Interviewer: The target is a CHRD domain-containing protein from an Alphaproteobacteria bacterium, possibly just one domain of it: MRQTALALGILACGLASGCMPMQMGSVNLGGTLNGASEVPPTRSVGTGSASAVLTSQIRTLTYTVQYSGLTGPATAAHFHCPADPGANAGVAVPINGNLASPIQGSATLGDSQIQDFLNNKCYVNIHTQAYPGGEIRGQMMRMQ

The starting binder is a nanobody: EVQLVESGGGLVQAGGSLRLSCVASGITISDNELAWYRQPPGNERDWVATIYGSDTKYADSVKGRFTVSRDNAKNTLYLQMNSLEPEDTATYYCWDYNSEIWGQGTLVTVSS

Modelled complex:
């Protein structure tokens, strides 16, 4: 019975990368959330971090958002696209369910949302009672 | 142009019930995430409840007493308020997270 070591058969990217072929459709995204990144900026001392995996072949974004130090309980959280840092966009992906840290979830994306995430045009933010427009925000940036 | 118009406020005795309505135009309620806020006299606006699709969230102070819902055919958001307490006295606003538009508010007064 012959071993199929053809996982190394991604010979073009090669032995140098060691990549598995099944991960070619996955993109890692990350961001740091703070009040200074909101528009308009907030004086919140809250901070957060977000990570997500975009699997374009199945149109799925899987995410985790951690935060601490907010002025009160989170009332909503969203991914907004398309926007660069310093600009606002409408809600692209609402974050459903429990908003206590850590927030974990997934969403099915449309084609334009996938492109926005791939182009670093999406941010995540967390809303609170004191900041109905958003308390802390972070741009979601491709890590690969 | 987005407009949100609240109604159904009034004077009610403690322990009573009211249902508030927020009629929307310029948006489709089923596509948007919406919330109820309230502003007690002389205070900041407080978050009450949020709805998106079948997902609902409530402030701890109203859990079990208040229910947010919608009627997509009437493009209307509702807040059912039961077991009202004097601390529930406020002007109630609806808020659309997508357009960031407030309604004009409807006053609820709960007498003891």

What is the site like?

Designer: It combines target strands, carrying Thr75, His78 and His127, with loops carrying Val91, Asn96 and Pro132. Numbering runs sequentially along each chain rather than by an antibody scheme. All structures and outcomes here are model predictions, untested by experiment.

Interviewer: What does N98A do, in the binder's CDR3?

Designer: Asn98 has no contacts to assign, because the model cannot confidently place the starting design. The variant is about as likely to bind, by the model. It is no better placed, and Asn98 stays.

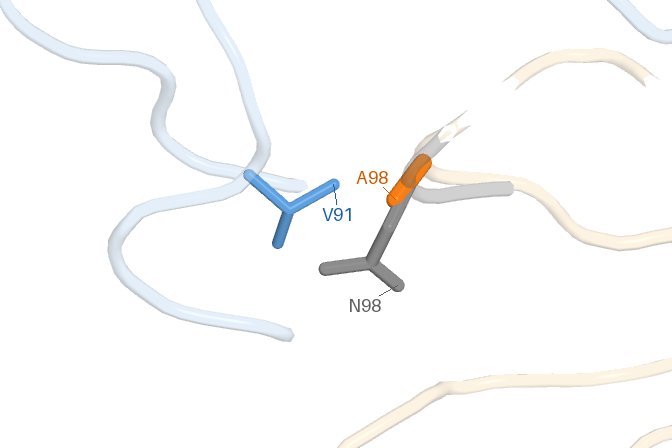
N98A near target Val91, with the old side chain gray, the new one orange and target residues blue. Only one of the repeated predictions is pictured each time, with dashes for its possible hydrogen bonds; the text goes by what most predictions agree on, which may be fewer bonds.

Interviewer: And K57R, in CDR2?

Designer: Lys57 likewise has no reliable contacts. The modelled interaction gets stronger, making this the best design so far. Arg57 hydrogen-bonds to the backbone of target Thr75 and rests against target Leu99. Arginine keeps the positive charge but offers more hydrogen-bond donors, which may help anchor the binder.

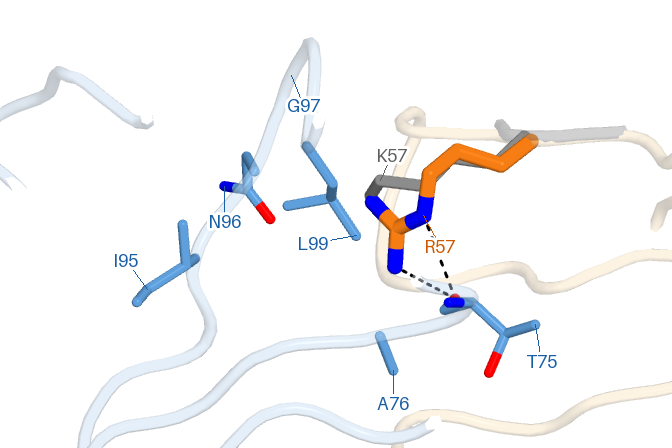
K57R with target Thr75, Ile95, Gly97 and Leu99.

Interviewer: What about Y97K, in CDR3?

Designer: Binder Tyr97 hydrogen-bonds to the target's Thr75 and lies against its Ala76, His78 and His127. With lysine, the design is far less likely to bind, by the model. It loses its defined pose, probably because a flexible, charged chain cannot replace a flat ring against the histidines.

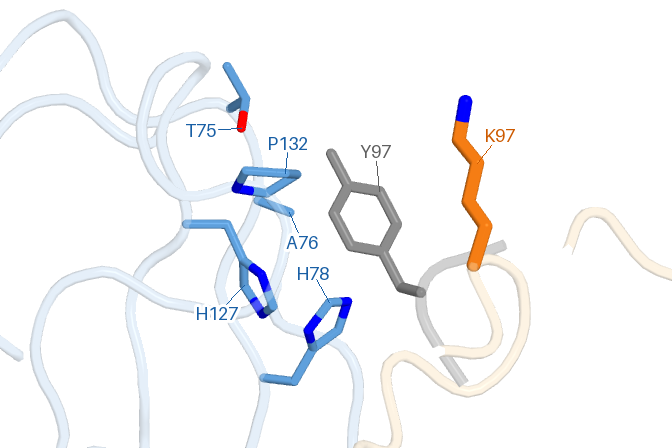
Y97K with target Thr75, Ala76, His78 and His127.

Interviewer: Suppose the swap is Y97W?

Designer: It replaces the same tyrosine, with the same contacts. The modelled interaction weakens, so Tyr97 stays. No dependable pose emerges. Tryptophan is aromatic, but it may be too bulky here, and it lacks the hydroxyl.

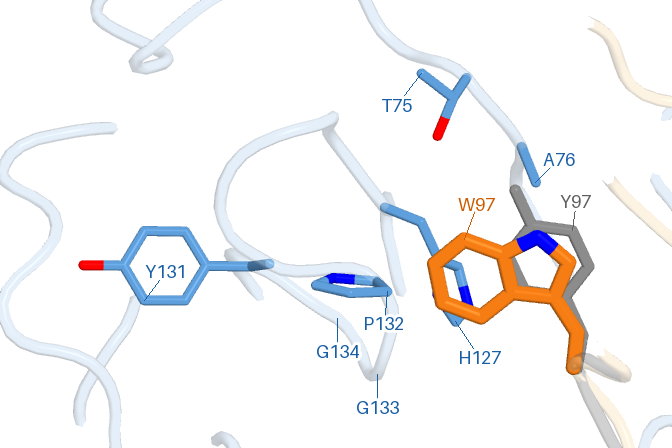
Y97W laid onto the earlier design's pose, with target Thr75, Ala76, His127 and Pro132.

Interviewer: How does Y52M fare, in CDR2?

Designer: Binder Tyr52 sits against target Pro94. By the model, binding becomes more likely, and the swap is kept. Met52 touches the same proline, so the contacts don't explain the gain, though a slimmer side chain may fit more easily.

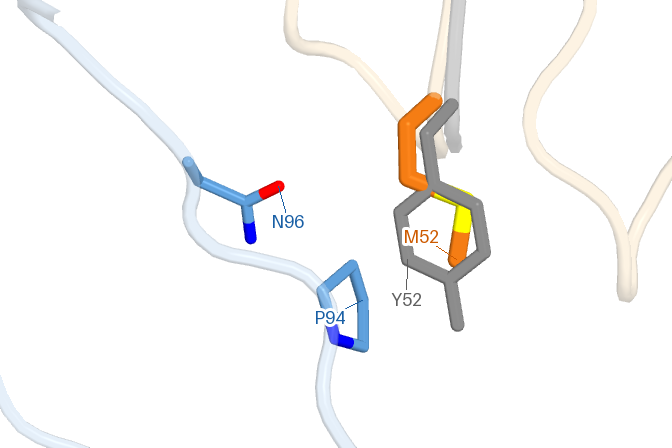
Y52M with target Pro94 and Asn96.

Interviewer: What happens with N98S?

Designer: Binder Asn98 now leans on target Val91. The modelled interaction strengthens, and this becomes the best design so far. Ser98 keeps that contact and adds a hydrogen bond to the valine's backbone, while binder Arg57 loses its bond to target Thr75. A short side chain with a hydroxyl seems well suited to reaching this loop's backbone.

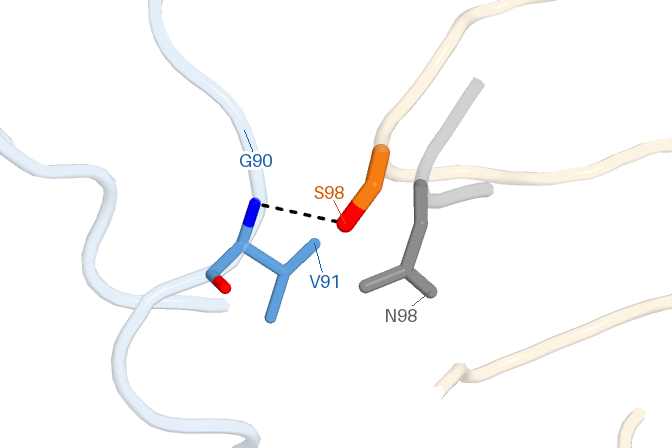
N98S with target Gly90 and Val91.

Interviewer: What about E33Q, R57Y and W95Y together?

Designer: Glu33, in CDR1, touches and hydrogen-bonds to target His78. Arg57 now bonds to the backbone of target Ile95 and Gly97, and still meets Leu99. Trp95, in CDR3, lies against target Pro132. The variant is much less likely to bind, by the model, and is dropped. Its placement is uncertain. Two charges and a large ring surface go at once, so no single swap can be blamed.

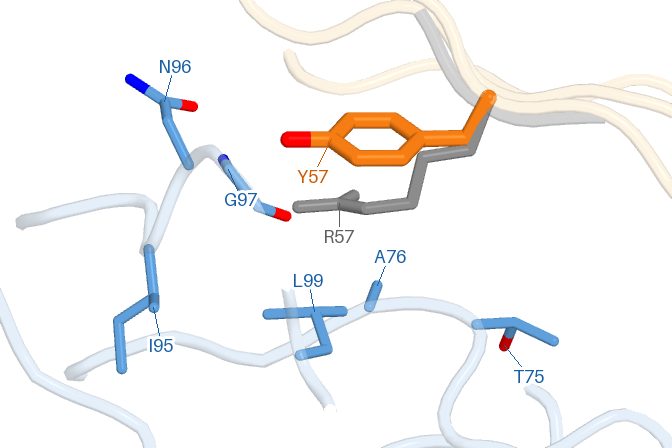
R57Y laid onto the earlier design's pose, with target Ile95, Gly97 and Leu99.

Interviewer: And Y97W on the present design?

Designer: Tyr97 still contacts target Ala76, His78 and His127, though without the bond to Thr75. The modelled interaction gets far weaker, and the tyrosine remains. Again there is no trustworthy pose. With that bond already absent, ring size and shape look like the better explanation.

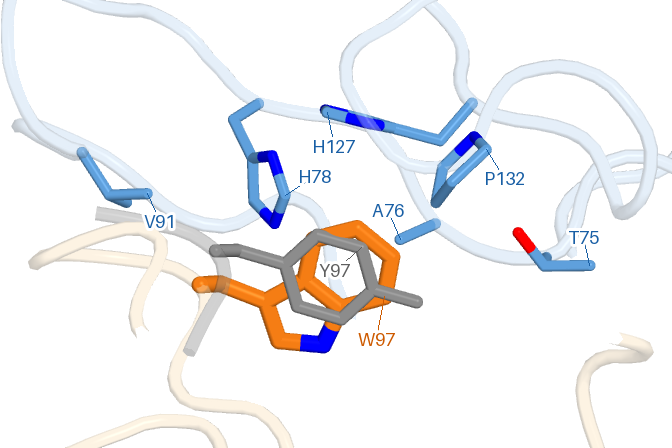
Y97W with target Ala76, His78 and His127.

Interviewer: What does D55Y do, in CDR2?

Designer: Binder Asp55 touches target Asn96 and hydrogen-bonds to the backbone of target Gly97. The modelled interaction is essentially unchanged, so Asp55 stays for now. Tyr55 keeps both contacts and also rests on Gly97, suggesting that the negative charge is dispensable.

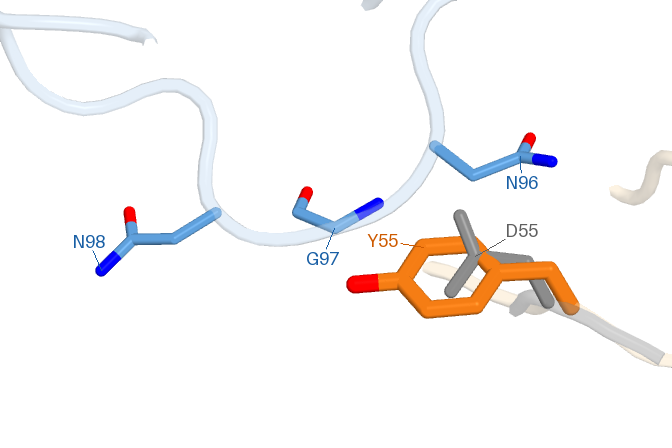
D55Y with target Asn96 and Gly97.

Interviewer: And T50S, also in CDR2?

Designer: Binder Thr50 only grazes target Thr75. Binding is about equally likely, by the model, and the swap isn't adopted. Ser50 is just as marginal a contact, so the missing methyl group apparently matters little.

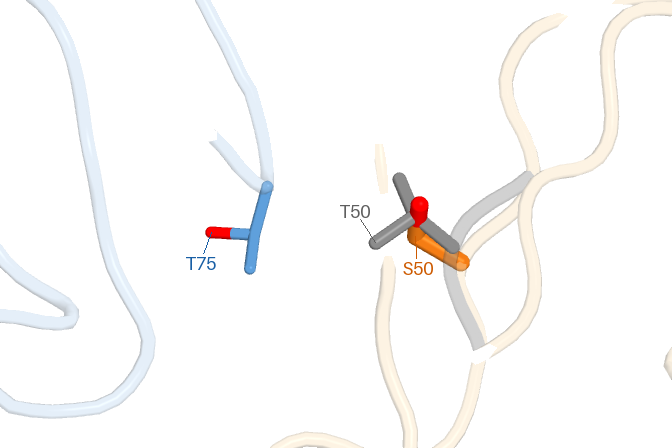
T50S with target Thr75.

Interviewer: What comes of M52S?

Designer: Binder Met52 rests on target Pro94. The variant has a stronger modelled interaction and becomes the best design so far. Ser52 hydrogen-bonds to target Asn96 instead, and binder Thr50 and Arg57 both gain bonds to the backbone of target Thr75. From tyrosine to methionine to serine, each reduction in size helps, perhaps by letting CDR2 settle against the target.

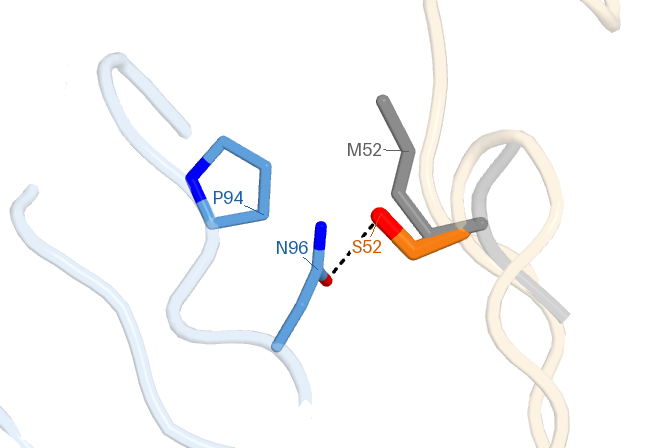
M52S with target Pro94 and Asn96.

Interviewer: What if D31N, T50S and D55Y come together?

Designer: Asp31, in CDR1, has no lasting target contact. Thr50 bonds to the backbone of target Thr75, while Asp55 touches target Asn96 and bonds to the Gly97 backbone. The combination is more likely to bind, by the model, and all three swaps carry forward.

Asn31 still makes no consistent contact, Ser50 just brushes Thr75, and Tyr55 touches Asn96 without the Gly97 bond. Binder Arg57 also loses its bond to Thr75. These contacts don't account for the gain. T50S and D55Y each made little difference on an earlier design, but D31N is never tried alone, so the credit can't be assigned.

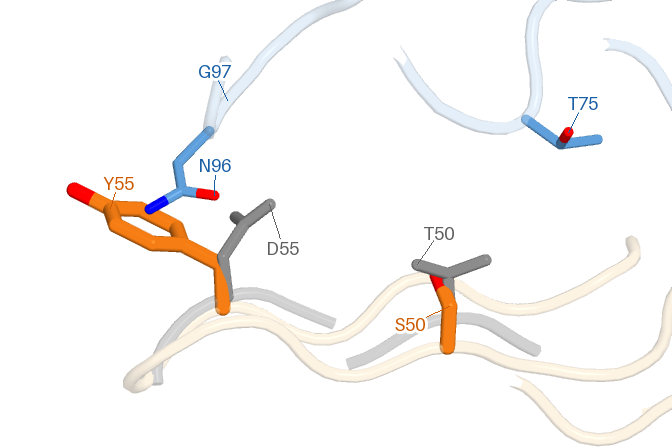
D55Y and T50S with target Thr75, Asn96 and Gly97.

Interviewer: How about R57F?

Designer: Arg57 holds the backbone of target Ile95 and Gly97 and lies along Leu99. The modelled interaction weakens sharply, and the swap is discarded. The binder has no reliable placement. Phenylalanine could in principle cover a leucine, but its ring cannot donate hydrogen bonds to backbone carbonyls, which is probably the larger need.

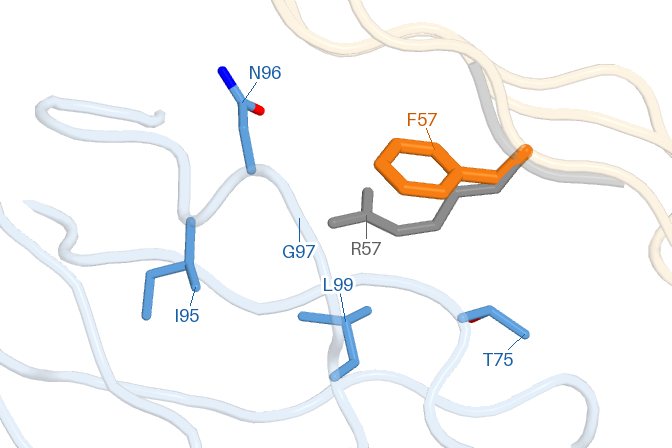
R57F laid onto the earlier design's pose, with target Ile95, Gly97 and Leu99.

Interviewer: And R57I with W95L and Y97F?

Designer: Arg57 has those same contacts, Trp95 covers target Pro132, and Tyr97 meets target Ala76, His78 and His127. By the model, this variant is far less likely to bind, so none of it is kept. The model cannot settle on a pose. The swaps remove arginine's donors, tryptophan's ring and tyrosine's hydroxyl together, leaving the effect of each unknown.

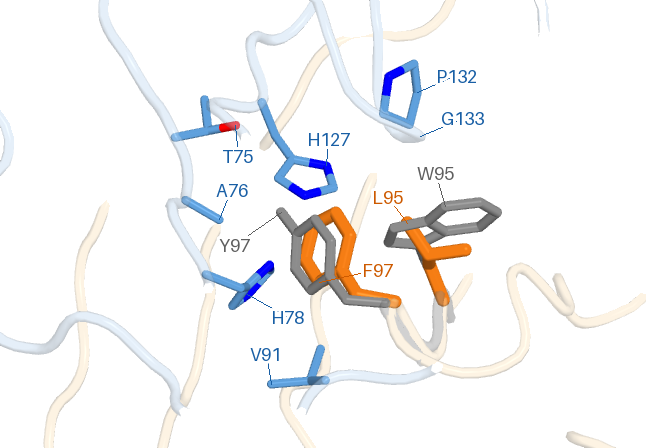
Y97F and W95L laid onto the earlier design's pose, with target Ala76, His78, His127 and Pro132.

Interviewer: What does R57N give?

Designer: The starting point is again arginine, reaching target Ile95, Gly97 and Leu99. The modelled interaction gets weaker, and Arg57 stays. Asn57 makes only a glancing contact with target Thr75. It can donate hydrogen bonds, but it is uncharged and probably too short to reach that loop.

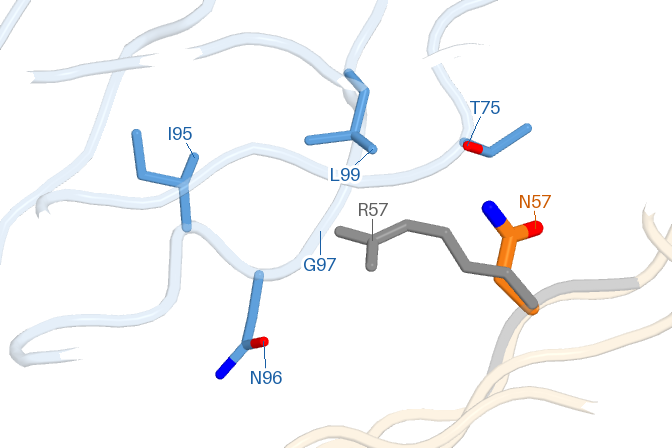
R57N with target Thr75, Ile95, Gly97 and Leu99.

Interviewer: And W95H?

Designer: Binder Trp95 lies against target Pro132. With histidine, binding is much less likely, by the model, so tryptophan is retained. His95 hardly reaches the proline. Prolines pack well on broad aromatic faces, and the smaller, more polar ring likely offers too little surface.

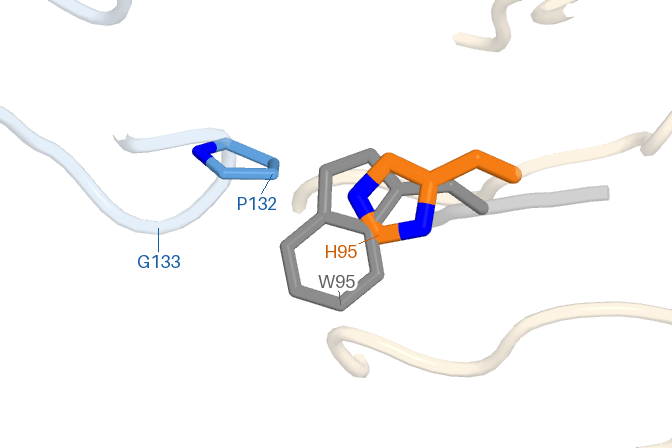
W95H with target Pro132 and Gly133.

Interviewer: Which design is best overall?

Designer: The one with D31N, T50S, Y52S, D55Y, K57R and N98S: EVQLVESGGGLVQAGGSLRLSCVASGITISNNELAWYRQPPGNERDWVASISGSYTRYADSVKGRFTVSRDNAKNTLYLQMNSLEPEDTATYYCWDYSSEIWGQGTLVTVSS

It is far more likely to bind than the start, by the model, and its predicted interface is confident.

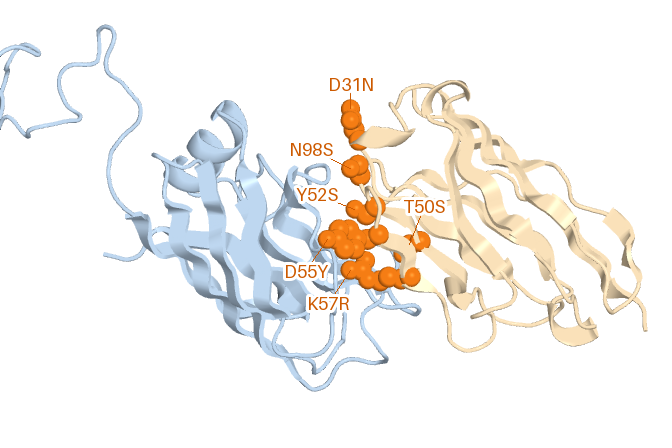
The whole final complex, with the target pale blue, the binder pale orange and side chains that differ from the start as orange spheres.

Interviewer: So what does this target want from a binder?

Designer: The predictions favor a long, positive hydrogen-bond donor, Arg57, for the backbone of target Ile95 and Gly97. They favor Tyr97 against target Ala76, His78 and His127, and the broad ring of Trp95 on target Pro132. Small hydroxyl side chains suit binder positions 52 and 98, bonding to target Asn96 and the Val91 backbone respectively. Binder positions 50 and 55 seem more tolerant.

Binder Glu33 bonds to target His78, though it is never changed alone. The framework contributes too, without being varied: Tyr37 and Trp102 flank target Pro132, Asp46 and Trp47 engage target Gln129, and Trp47 also touches target Thr75.

The predictions argue against bulk at binder position 52, a short or hydrophobic replacement for Arg57, a smaller ring in place of Trp95, and lysine or tryptophan in place of Tyr97.